Biochemist: What surface does the binder cover on this PUB domain-containing protein from Chlorella desiccata?

The target sequence: MDEVHKKWAEVELPTASGKNTEDQAKIAAARKQIIKVVNWDLNDDKHRKSPQIKDTVTYLRRILENIRDNPTEKKYRKIRITNATFGKHVRDAPGGEAFLIQAGWHAAVVDHERYFIFESQPDTLQWSIFEEACKELAKLDTVLDAKLGRNSGDKKAEIEKRREAARIAIEEDKELRHARFKYTDS

The starting binder, an 89-residue minibinder: MSPGSPAGRRKARRLRRLIERALELKRRARDDEEAQREFRRAARRLARALARSPEVVDEEMALTIASLYLFSGGFGTDPEVARILKAFV

This is the structural model for those sequences.
């Protein structure tokens, strides 16, 4: 069977060991917890307005992306808990501290001050989980931008852009349906 | 097809029902594994309907579909379903 679906299943054969499989299961479990915090706690649009949620997401993304893009810079790895900006956007925001904990931060006391500290290094399991946290924040940010753009922008042009994207996705889905058809659920 | 036609209006009503079902399941899916499985199936049905009739999607539907995209991937949703939902973001 040489279909696109089977080809995808065969593309990634990085190792013969079971270690990568166990790590993948741990990453998947961590991603699930991150998604719960992001979708039900950070994105609490029942009690917070989209601009407030966006501010928290923007601040959290800056924290994570500074580390991702500068993994050797120690200054990005500590956040003083009493910092006013951190308090406003994260400590006092639903899900903010829970998100950092799920992404790999831990609380510590250094020189009589309380900090959130991120100690994970590239090429570790914890770094892979951290990267999943970056991805989930980026997804939420994209949706928030869409919500804010709809409320302020040219709705006709935006709808047509989305209709065109759907036409493209339909065409791409047709290429994949051959393999998926053999595994059709009910 | 014209979104304002009788057939277009029927397809729009079906899409709204599929969206509402997926939202209902999302509300339970935080810690309910059966709701997560039902959500995966509902999202698949929604994606299939979207793929057939994207022209009937209005602004409110698109925003709601974008919100459903947030739950893709982590709940075992097929990559094809996630891709279709993402198109409305």
């Amino acid at each position: 069977m040489d279909e696109v679906h089977k080809k995808w299943a065969e593309v990634e054969l990085p190792t013969a060991s079971g270690k990568n499989t166990e790590d993948q299961a741990k990453i998947a479990a961590a991603r699930k917890q991150i998604i719960k915090v992001v979708n039900w706690d950070l994105n609490d649009d029942k009690h917070r307005k989209s601009p407030q949620i966006k501010d928290t997401v923007t601040y959290l993304r800056r924290i994570l992306e500074n580390i991702r893009d500068n993994p050797t810079e120690k200054k990005y790895r500590k956040i003083r808990i009493t910092n006013a900006t951190f308090g406003k956007h994260v400590r006092d925001a639903p899900g903010g501290e829970a998100f950092l904990i799920q992404a790999g931060w831990h609380a510590a006391v250094v020189d009589h001050e309380r900090y959130f500290i991120f100690e994970s290094q590239p090429d570790t399991l914890q770094w892979s989980i951290f990267e999943e946290a970056c991805k989930e924040l980026a997804k939420l940010d994209t949706v928030l931008d869409a919500k804010l753009g709809r409320n302020s922008g040219d709705k006709k042009a935006e709808i047509e852009k989305r209709r065109e994207a759907a036409r493209i996705a339909i065409e791409e889905d047709k290429e994949l349906r051959h393999a998926r058809f053999k595994y059709t659920d009910s | 097809m014209s979104p304002g036609s009788p057939a277009g209006r029927r397809k729009a009503r079906r899409l709204r029902r599929l969206i509402e079902r997926a939202l209902e399941l999302k509300r339970r899916a935080r810690d309910d594994e059966e709701a997560q499985r039902e959500f995966r199936r509902a999202a698949r049905r929604l994606a299939r309907a979207l793929a057939r009739s994207p022209e009937v999607v209005d602004e409110e539907m698109a925003l709601t579909i974008a919100s459903l995209y947030l739950f893709s991937g982590g709940f075992g949703t097929d990559p094809e379903v996630a891709r279709i939902l993402k198109a409305f973001v």

Structural biologist: A mostly helical surface, rich in lysine and arginine. One part surrounds target Lys36 and Trp40, another runs from Lys139 to Lys147, and a further stretch reaches from Lys155 to Ile170. Nothing here is measured: the structures and outcomes are all computed predictions.

Biochemist: Each step is compared with the reference, the best design so far. What does the replacement Arg48Leu do, in the binder's second helix?

Structural biologist: The modelled interface deteriorates, so the starting design remains the reference. Arg48 only grazes target Thr184, and leucine finds no lasting partner. The binder shifts, gaining hydrogen bonds around target Asn39 but losing the one from its Glu55 backbone to target Arg163. The local contacts don't explain that movement.

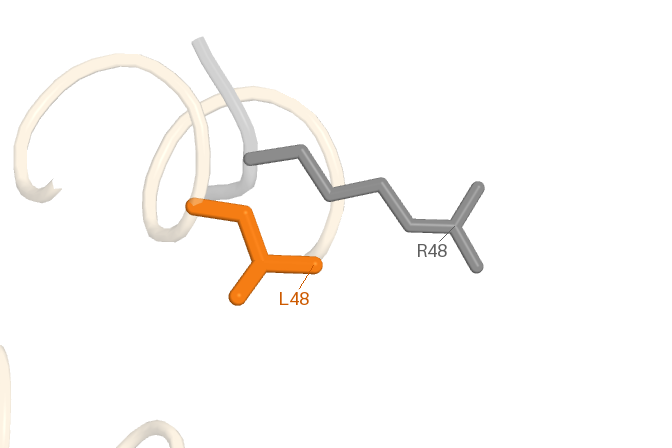
Arg48Leu, with the old binder laid onto the new pose, the old side chain gray and the new one orange; target residues, blue in close-ups, are too distant to appear. Dashes in these pictures mark polar contacts in a single prediction; some don't hold up in repeat predictions, and the text doesn't count them.

Biochemist: What about Ser67Met together with Gly73Glu, both in the third helix?

Structural biologist: Computed binding goes up, and this becomes the reference. Met67 rests against target Val143, which serine hardly reached. Glu73 forms salt bridges with target Arg31 and Lys139 where glycine had no steady contact, though it also lies near the like-charged Glu136. Binder Lys26 gains hydrogen bonds to target Asn39 and Trp40. Since the replacements come together, neither can take the credit alone.

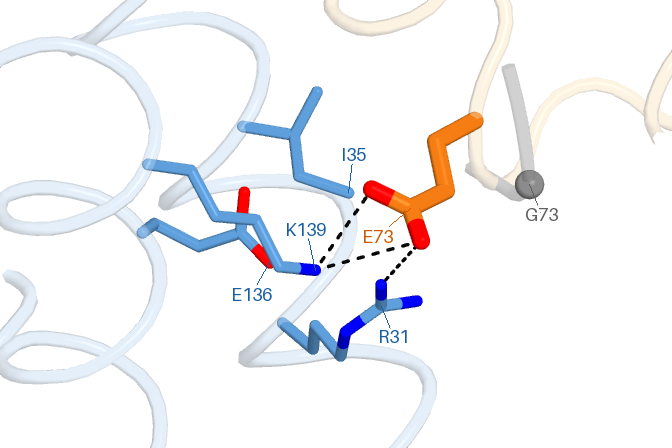
Gly73Glu with target Arg31, Ile35, Glu136 and Lys139.

Biochemist: Further along that helix, how does Phe75Val fare?

Structural biologist: The modelled interface deteriorates sharply, and we keep Phe75. Its ring lies against target Lys32, Lys36 and Trp40, whereas the valine variant cannot be placed on the target with confidence. A short, branched side chain probably cannot span the indole and the hydrocarbon parts of those lysines.

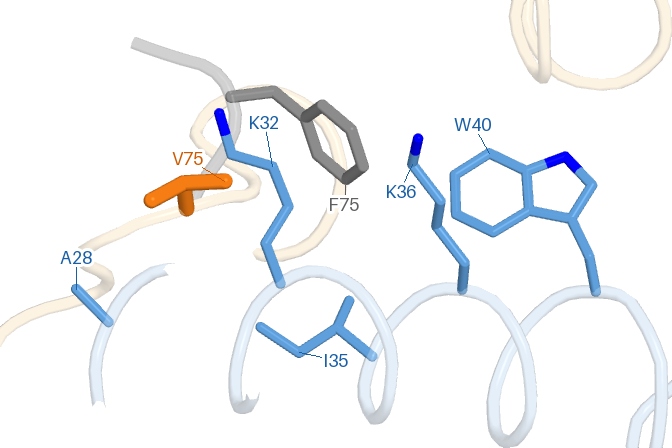
Phe75Val laid onto the reference pose, with target Lys32, Ile35, Lys36 and Trp40.

Biochemist: And Leu70Val, in the same helix?

Structural biologist: Computed binding goes down, so leucine stays. Leu70 touches target Lys139, Leu140 and Val143, while valine retains only Lys139. Binder Phe75 also loses touch with target Lys32. Leucine's extra carbon seems to give it the reach for this hydrophobic patch.

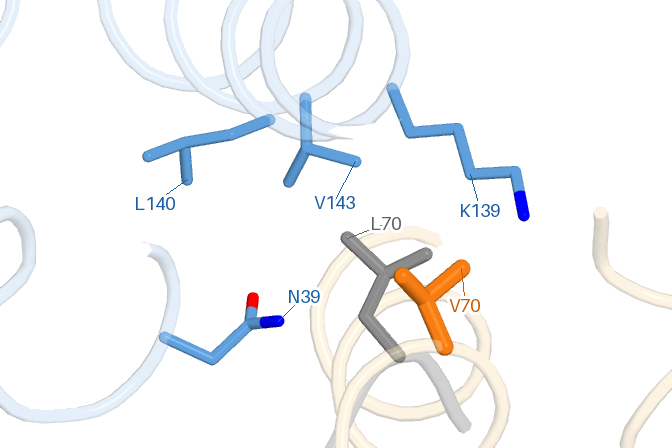
Leu70Val with target Asn39, Lys139, Leu140 and Val143.

Biochemist: What does the same replacement do two turns earlier, as Leu63Val?

Structural biologist: Here the modelled interface improves greatly, and Val63 joins the reference. Both side chains sit against target Ala146 and Lys147. Elsewhere, binder Glu73 gains contact with target Ile35, while some packing is lost, including binder Leu70 against target Val143. A more compact residue may let the helix settle better, but the contacts don't account for so large a gain.

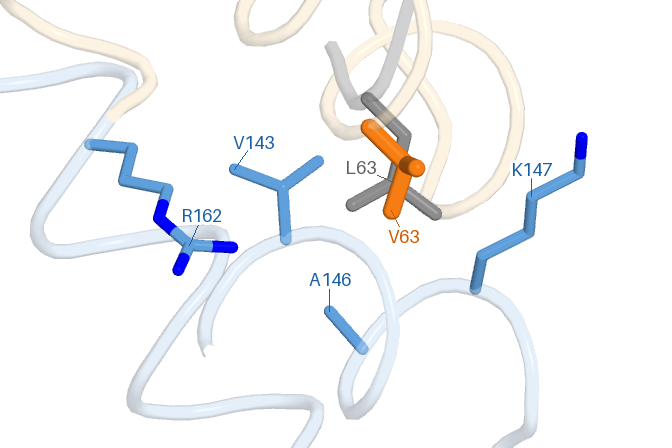
Leu63Val with target Val143, Ala146, Lys147 and Arg162.

Biochemist: Suppose Val63Glu is combined with Gly74Gln, again in the third helix.

Structural biologist: Computed binding goes down steeply, and neither is kept. Glu63 still touches target Lys147, without a salt bridge, and loses Ala146. Gln74 meets target Ile35, where glycine only brushed the helix, and the backbone of binder Arg30 loses its hydrogen bond to target Lys36. A charge on a nonpolar spot or added bulk at a close approach could be responsible; this step cannot separate them.

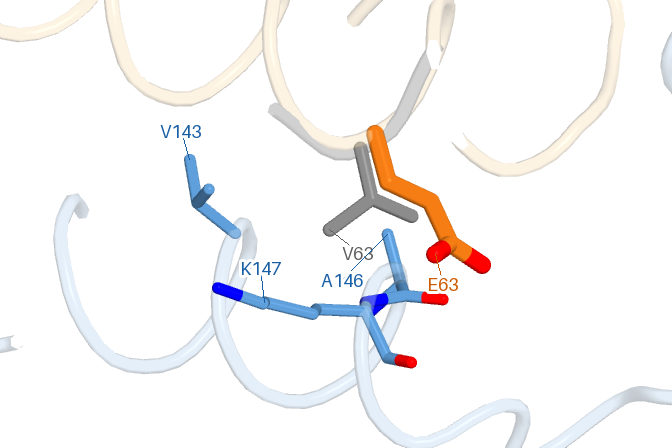
Val63Glu with target Val143, Ala146 and Lys147.

Biochemist: What happens when the charge is reversed with Glu73Arg?

Structural biologist: The modelled interface is essentially unchanged, and the reference keeps Glu73. Arginine gives up the salt bridges to target Arg31 and Lys139, forms one with Glu136, and still touches Ile35. It now has Lys139 as a like-charged neighbour. With both signs on this part of the target, either charge apparently finds a partner and meets some repulsion.

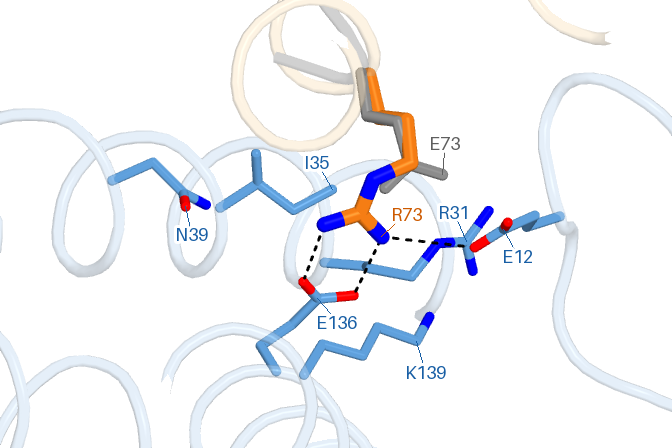
Glu73Arg with target Arg31, Ile35, Glu136 and Lys139.

Biochemist: How about Ala66Asn, midway along that helix?

Structural biologist: With asparagine, computed binding goes down, so Ala66 is retained. Either residue contacts target Val143, but binder Glu73 slips away from target Ile35 in the variant. Valine's side chain offers an amide no hydrogen bond, so a small nonpolar residue is plausibly the better match.

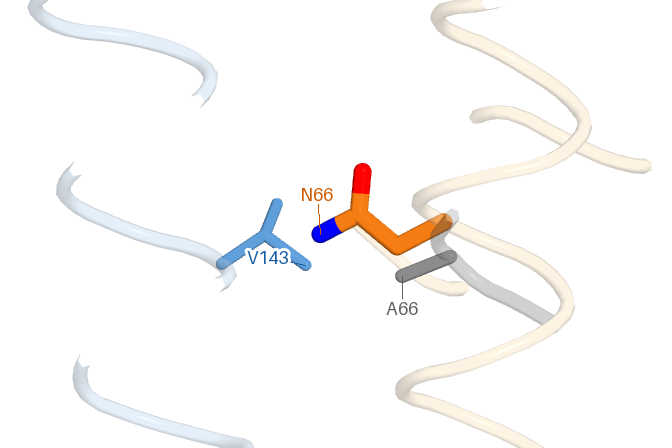
Ala66Asn with target Val143.

Biochemist: And Glu59Ser, near the start of the helix?

Structural biologist: Computed binding holds about level, leaving the reference as it is. Glu59 leans on target Lys155 without forming a salt bridge, and serine touches Ile159 instead. Trading one peripheral contact for another seems to cost little, which suggests the negative charge isn't needed.

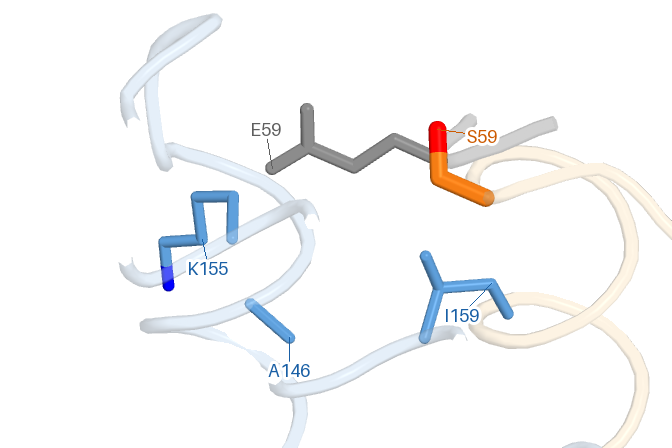
Glu59Ser with target Ala146, Lys155 and Ile159.

Biochemist: Moving to the fourth helix, what does Phe88Asp do?

Structural biologist: The modelled interface deteriorates, and the replacement is dropped. Phe88 covers target Ala166. With aspartate the binder moves, and the backbone at 88 hydrogen-bonds to target His5, while binder Leu70 and Lys86 meet target Trp8. Binder Ala51 leaves target Ile170, and the backbones of binder Glu55 and Val57 release target Arg163. The ring may help hold the original pose.

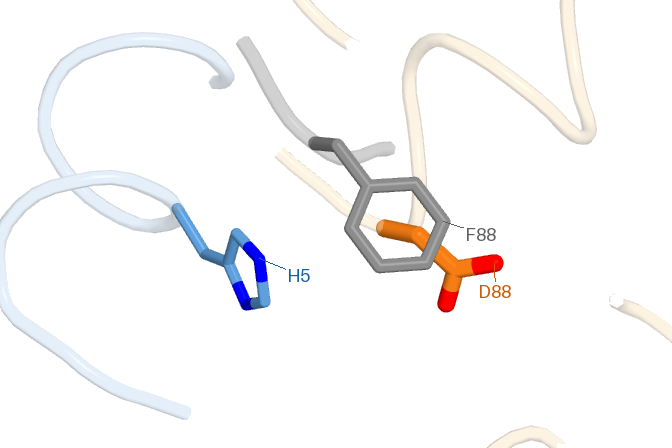
Phe88Asp with target His5, the old binder laid onto the new pose.

Biochemist: And the opposite charge there, Phe88Arg?

Structural biologist: Computed binding goes down a long way, so Phe88 stays. Arginine makes no stable contact, and the binder shifts again, losing the packing against target Ile170 and the Glu55 hydrogen bond to target Arg163. Since both charges do poorly, the likely requirement is a hydrophobic side chain over target Ala166.

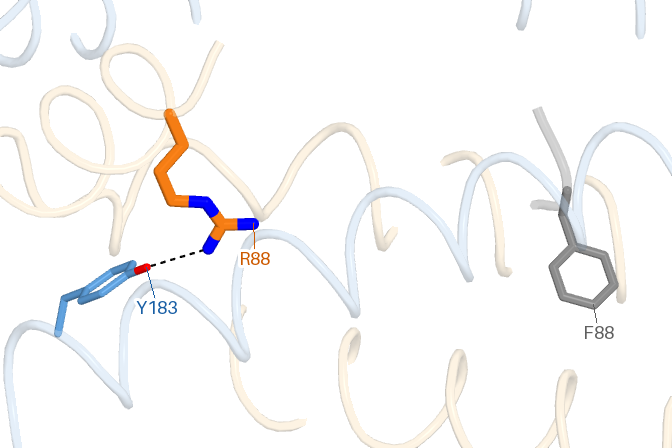
Phe88Arg with target Tyr183, the old binder laid onto the new pose.

Biochemist: What comes of Val57Glu, in the loop before the third helix, paired with Ala87Trp in the fourth?

Structural biologist: The modelled interface deteriorates severely, and both are discarded. In the reference, the Val57 backbone hydrogen-bonds to target Arg163, and Ala87 fits against target Ala165 and Ala166. The variant has no reliable placement. Tryptophan may be too big for that close fit, or glutamate may disturb the loop, but neither can be singled out.

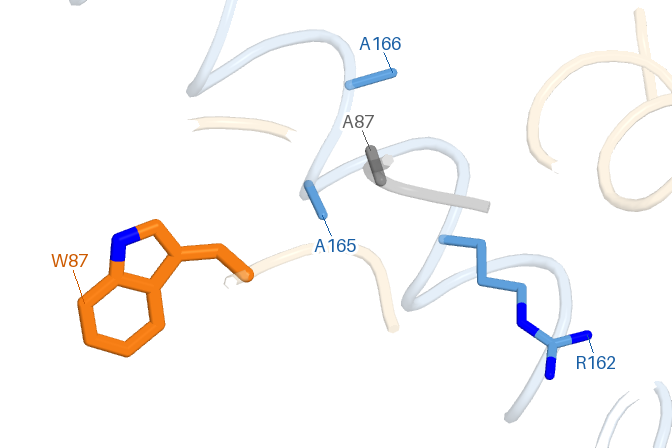
Ala87Trp laid onto the reference pose, with target Arg162, Ala165 and Ala166.

Biochemist: Over in the first helix, how does Ala29Leu turn out?

Structural biologist: Computed binding goes down markedly, and alanine remains. Ala29 only skims target Trp40, whereas leucine packs against it. Binder Arg83 also gains contact with target Ala169, and binder Glu73 loses target Ile35. Those changes don't explain the size of the drop. Perhaps the extra bulk crowds the other binder residues around the tryptophan.

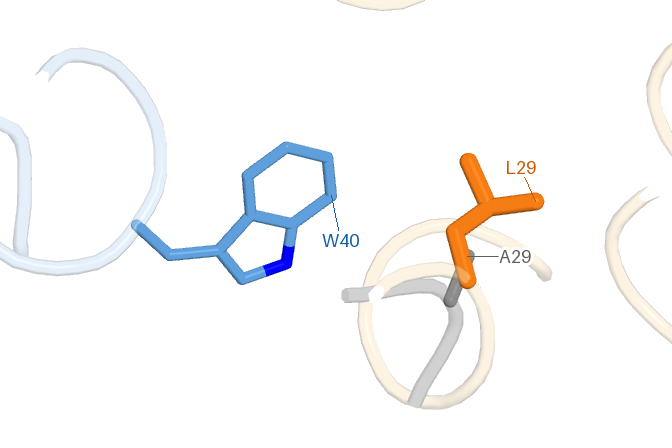
Ala29Leu with target Trp40.

Biochemist: Back in the third helix, what about Phe71Ala?

Structural biologist: The modelled interface improves, making this the reference. Phenylalanine lies against target Asn39 and Trp40, and alanine keeps just Trp40. Binder Arg27 gains a salt bridge to target Asp45, although binder Glu73 loses target Ile35. Removing the ring may give the first helix room to approach the target's loop.

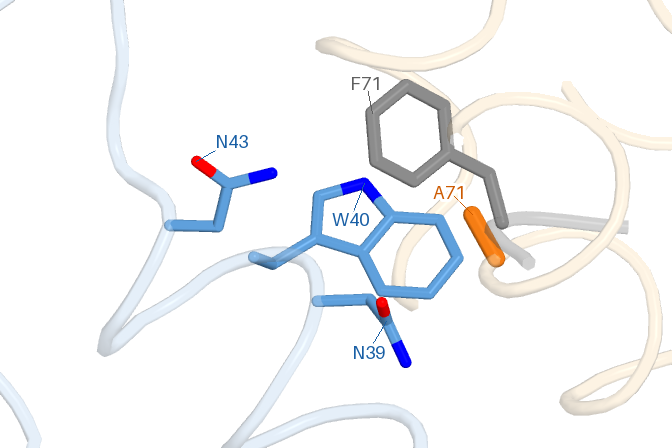
Phe71Ala with target Asn39, Trp40 and Asn43.

Biochemist: Then what does Ala71Tyr do?

Structural biologist: It sends computed binding down, so Ala71 is carried forward. Tyrosine restores the contact with target Asn39, and binder Met67 picks up target Leu140. Farther away, binder Ala51 and Ile84 come off target Ile170, and binder Ala87 off target Ala165. Alanine outperforms both aromatic residues, suggesting that a ring here hinders the seating of the rest of the binder.

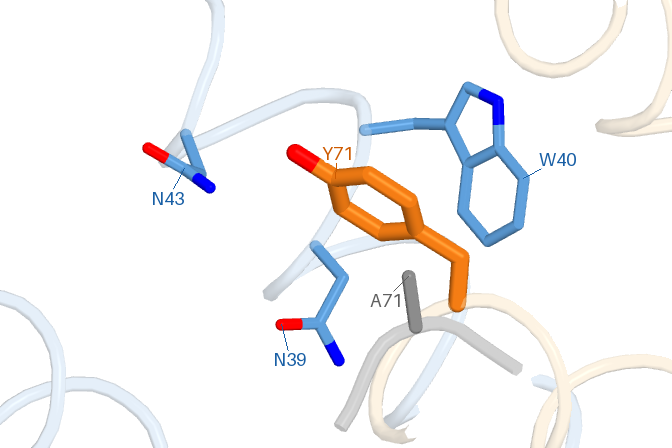
Ala71Tyr with target Asn39, Trp40 and Asn43.

Biochemist: What if position 73 is made neutral, with Glu73Leu?

Structural biologist: Computed binding scarcely moves, and Glu73 stays in the reference. Leucine loses the salt bridges to target Arg31 and Lys139, but escapes the repulsion from Glu136 and packs against Ile35. Glutamate, arginine and leucine all do about equally well, so those salt bridges appear to add little net benefit.

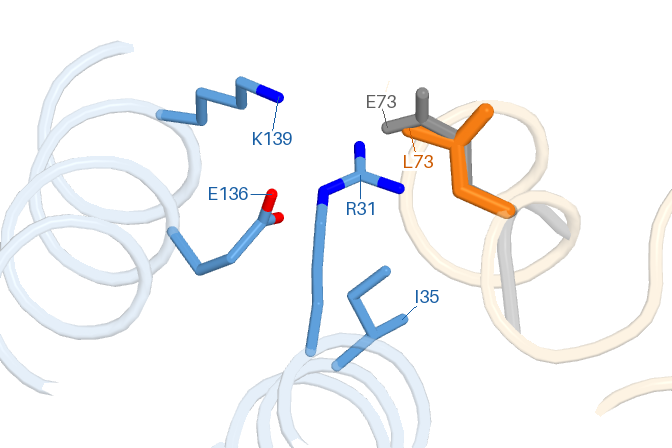
Glu73Leu with target Arg31, Ile35, Glu136 and Lys139.

Biochemist: And Lys26Asp, in the first helix?

Structural biologist: The modelled interface deteriorates substantially, so lysine is kept. Aspartate preserves the packing and backbone hydrogen bond with target Trp40, but loses lysine's hydrogen bond to the backbone of target Asn39. The salt bridge from binder Arg27 to target Asp45 disappears too. A short carboxylate cannot donate to a backbone carbonyl, and it may be unwelcome near target Asp41 and Asp45.

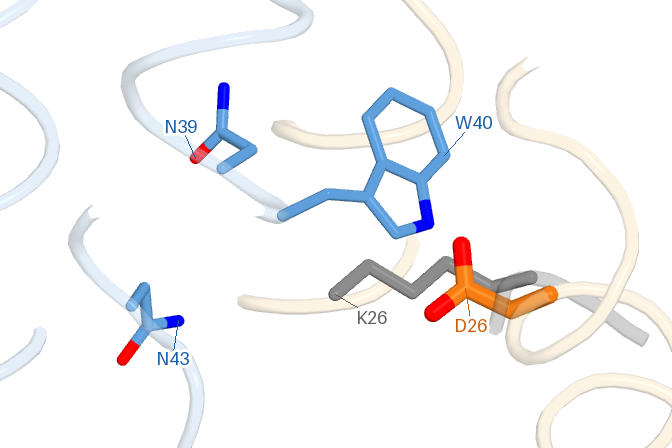
Lys26Asp with target Asn39, Trp40 and Asn43.

Biochemist: Which design is best overall?

Structural biologist: The one carrying Leu63Val, Ser67Met, Phe71Ala and Gly73Glu. Its interface is confidently predicted, and its computed binding is far above that of the start.

Its sequence: MSPGSPAGRRKARRLRRLIERALELKRRARDDEEAQREFRRAARRLARALARSPEVVDEEMAVTIAMLYLASEGFGTDPEVARILKAFV

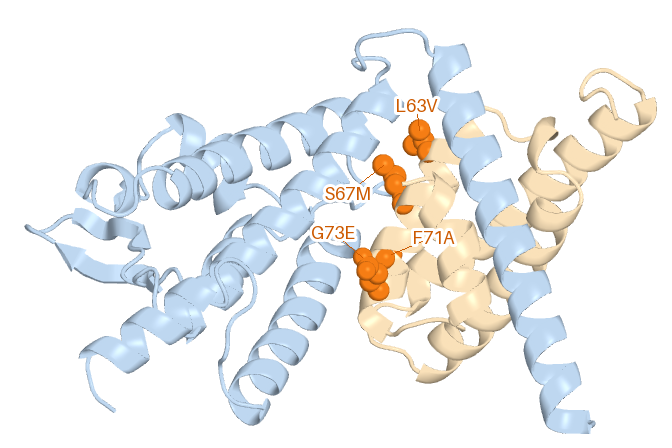
The whole final complex, with the target pale blue, the binder pale orange and the side chains that differ from the start as orange spheres.

Biochemist: So what does this target want from a binder?

Structural biologist: Around target Trp40, the predictions favor a large ring at binder position 75, a long hydrogen-bond donor such as lysine at 26, and small residues at 29 and 71. Binder Arg27, Arg30 and Asp31 add salt bridges to target Asp45, Asp41 and Lys36, respectively.

Along the target helix from Lys139 to Lys147, they favor nonpolar side chains of the appropriate size: valine at binder position 63, alanine at 66 and leucine at 70. Met67 covers target Val143 and Leu144, though its own contribution is not isolated.

At target Ala166, they favor a hydrophobic residue such as phenylalanine at binder position 88. The best design also keeps Ala87 beside it, Ala51 and Ile84 against target Ile170, and backbone hydrogen bonds from 55 and 57 to target Arg163. Binder positions 59 and 73 tolerate quite different side chains.

The predictions argue against a charge at 88, aspartate at 26, asparagine at 66, leucine at 48, shortening 70 or 75 to valine, and added bulk at 29 or 71. They also disfavor Glu63 with Gln74 and Glu57 with Trp87, each judged only as a pair.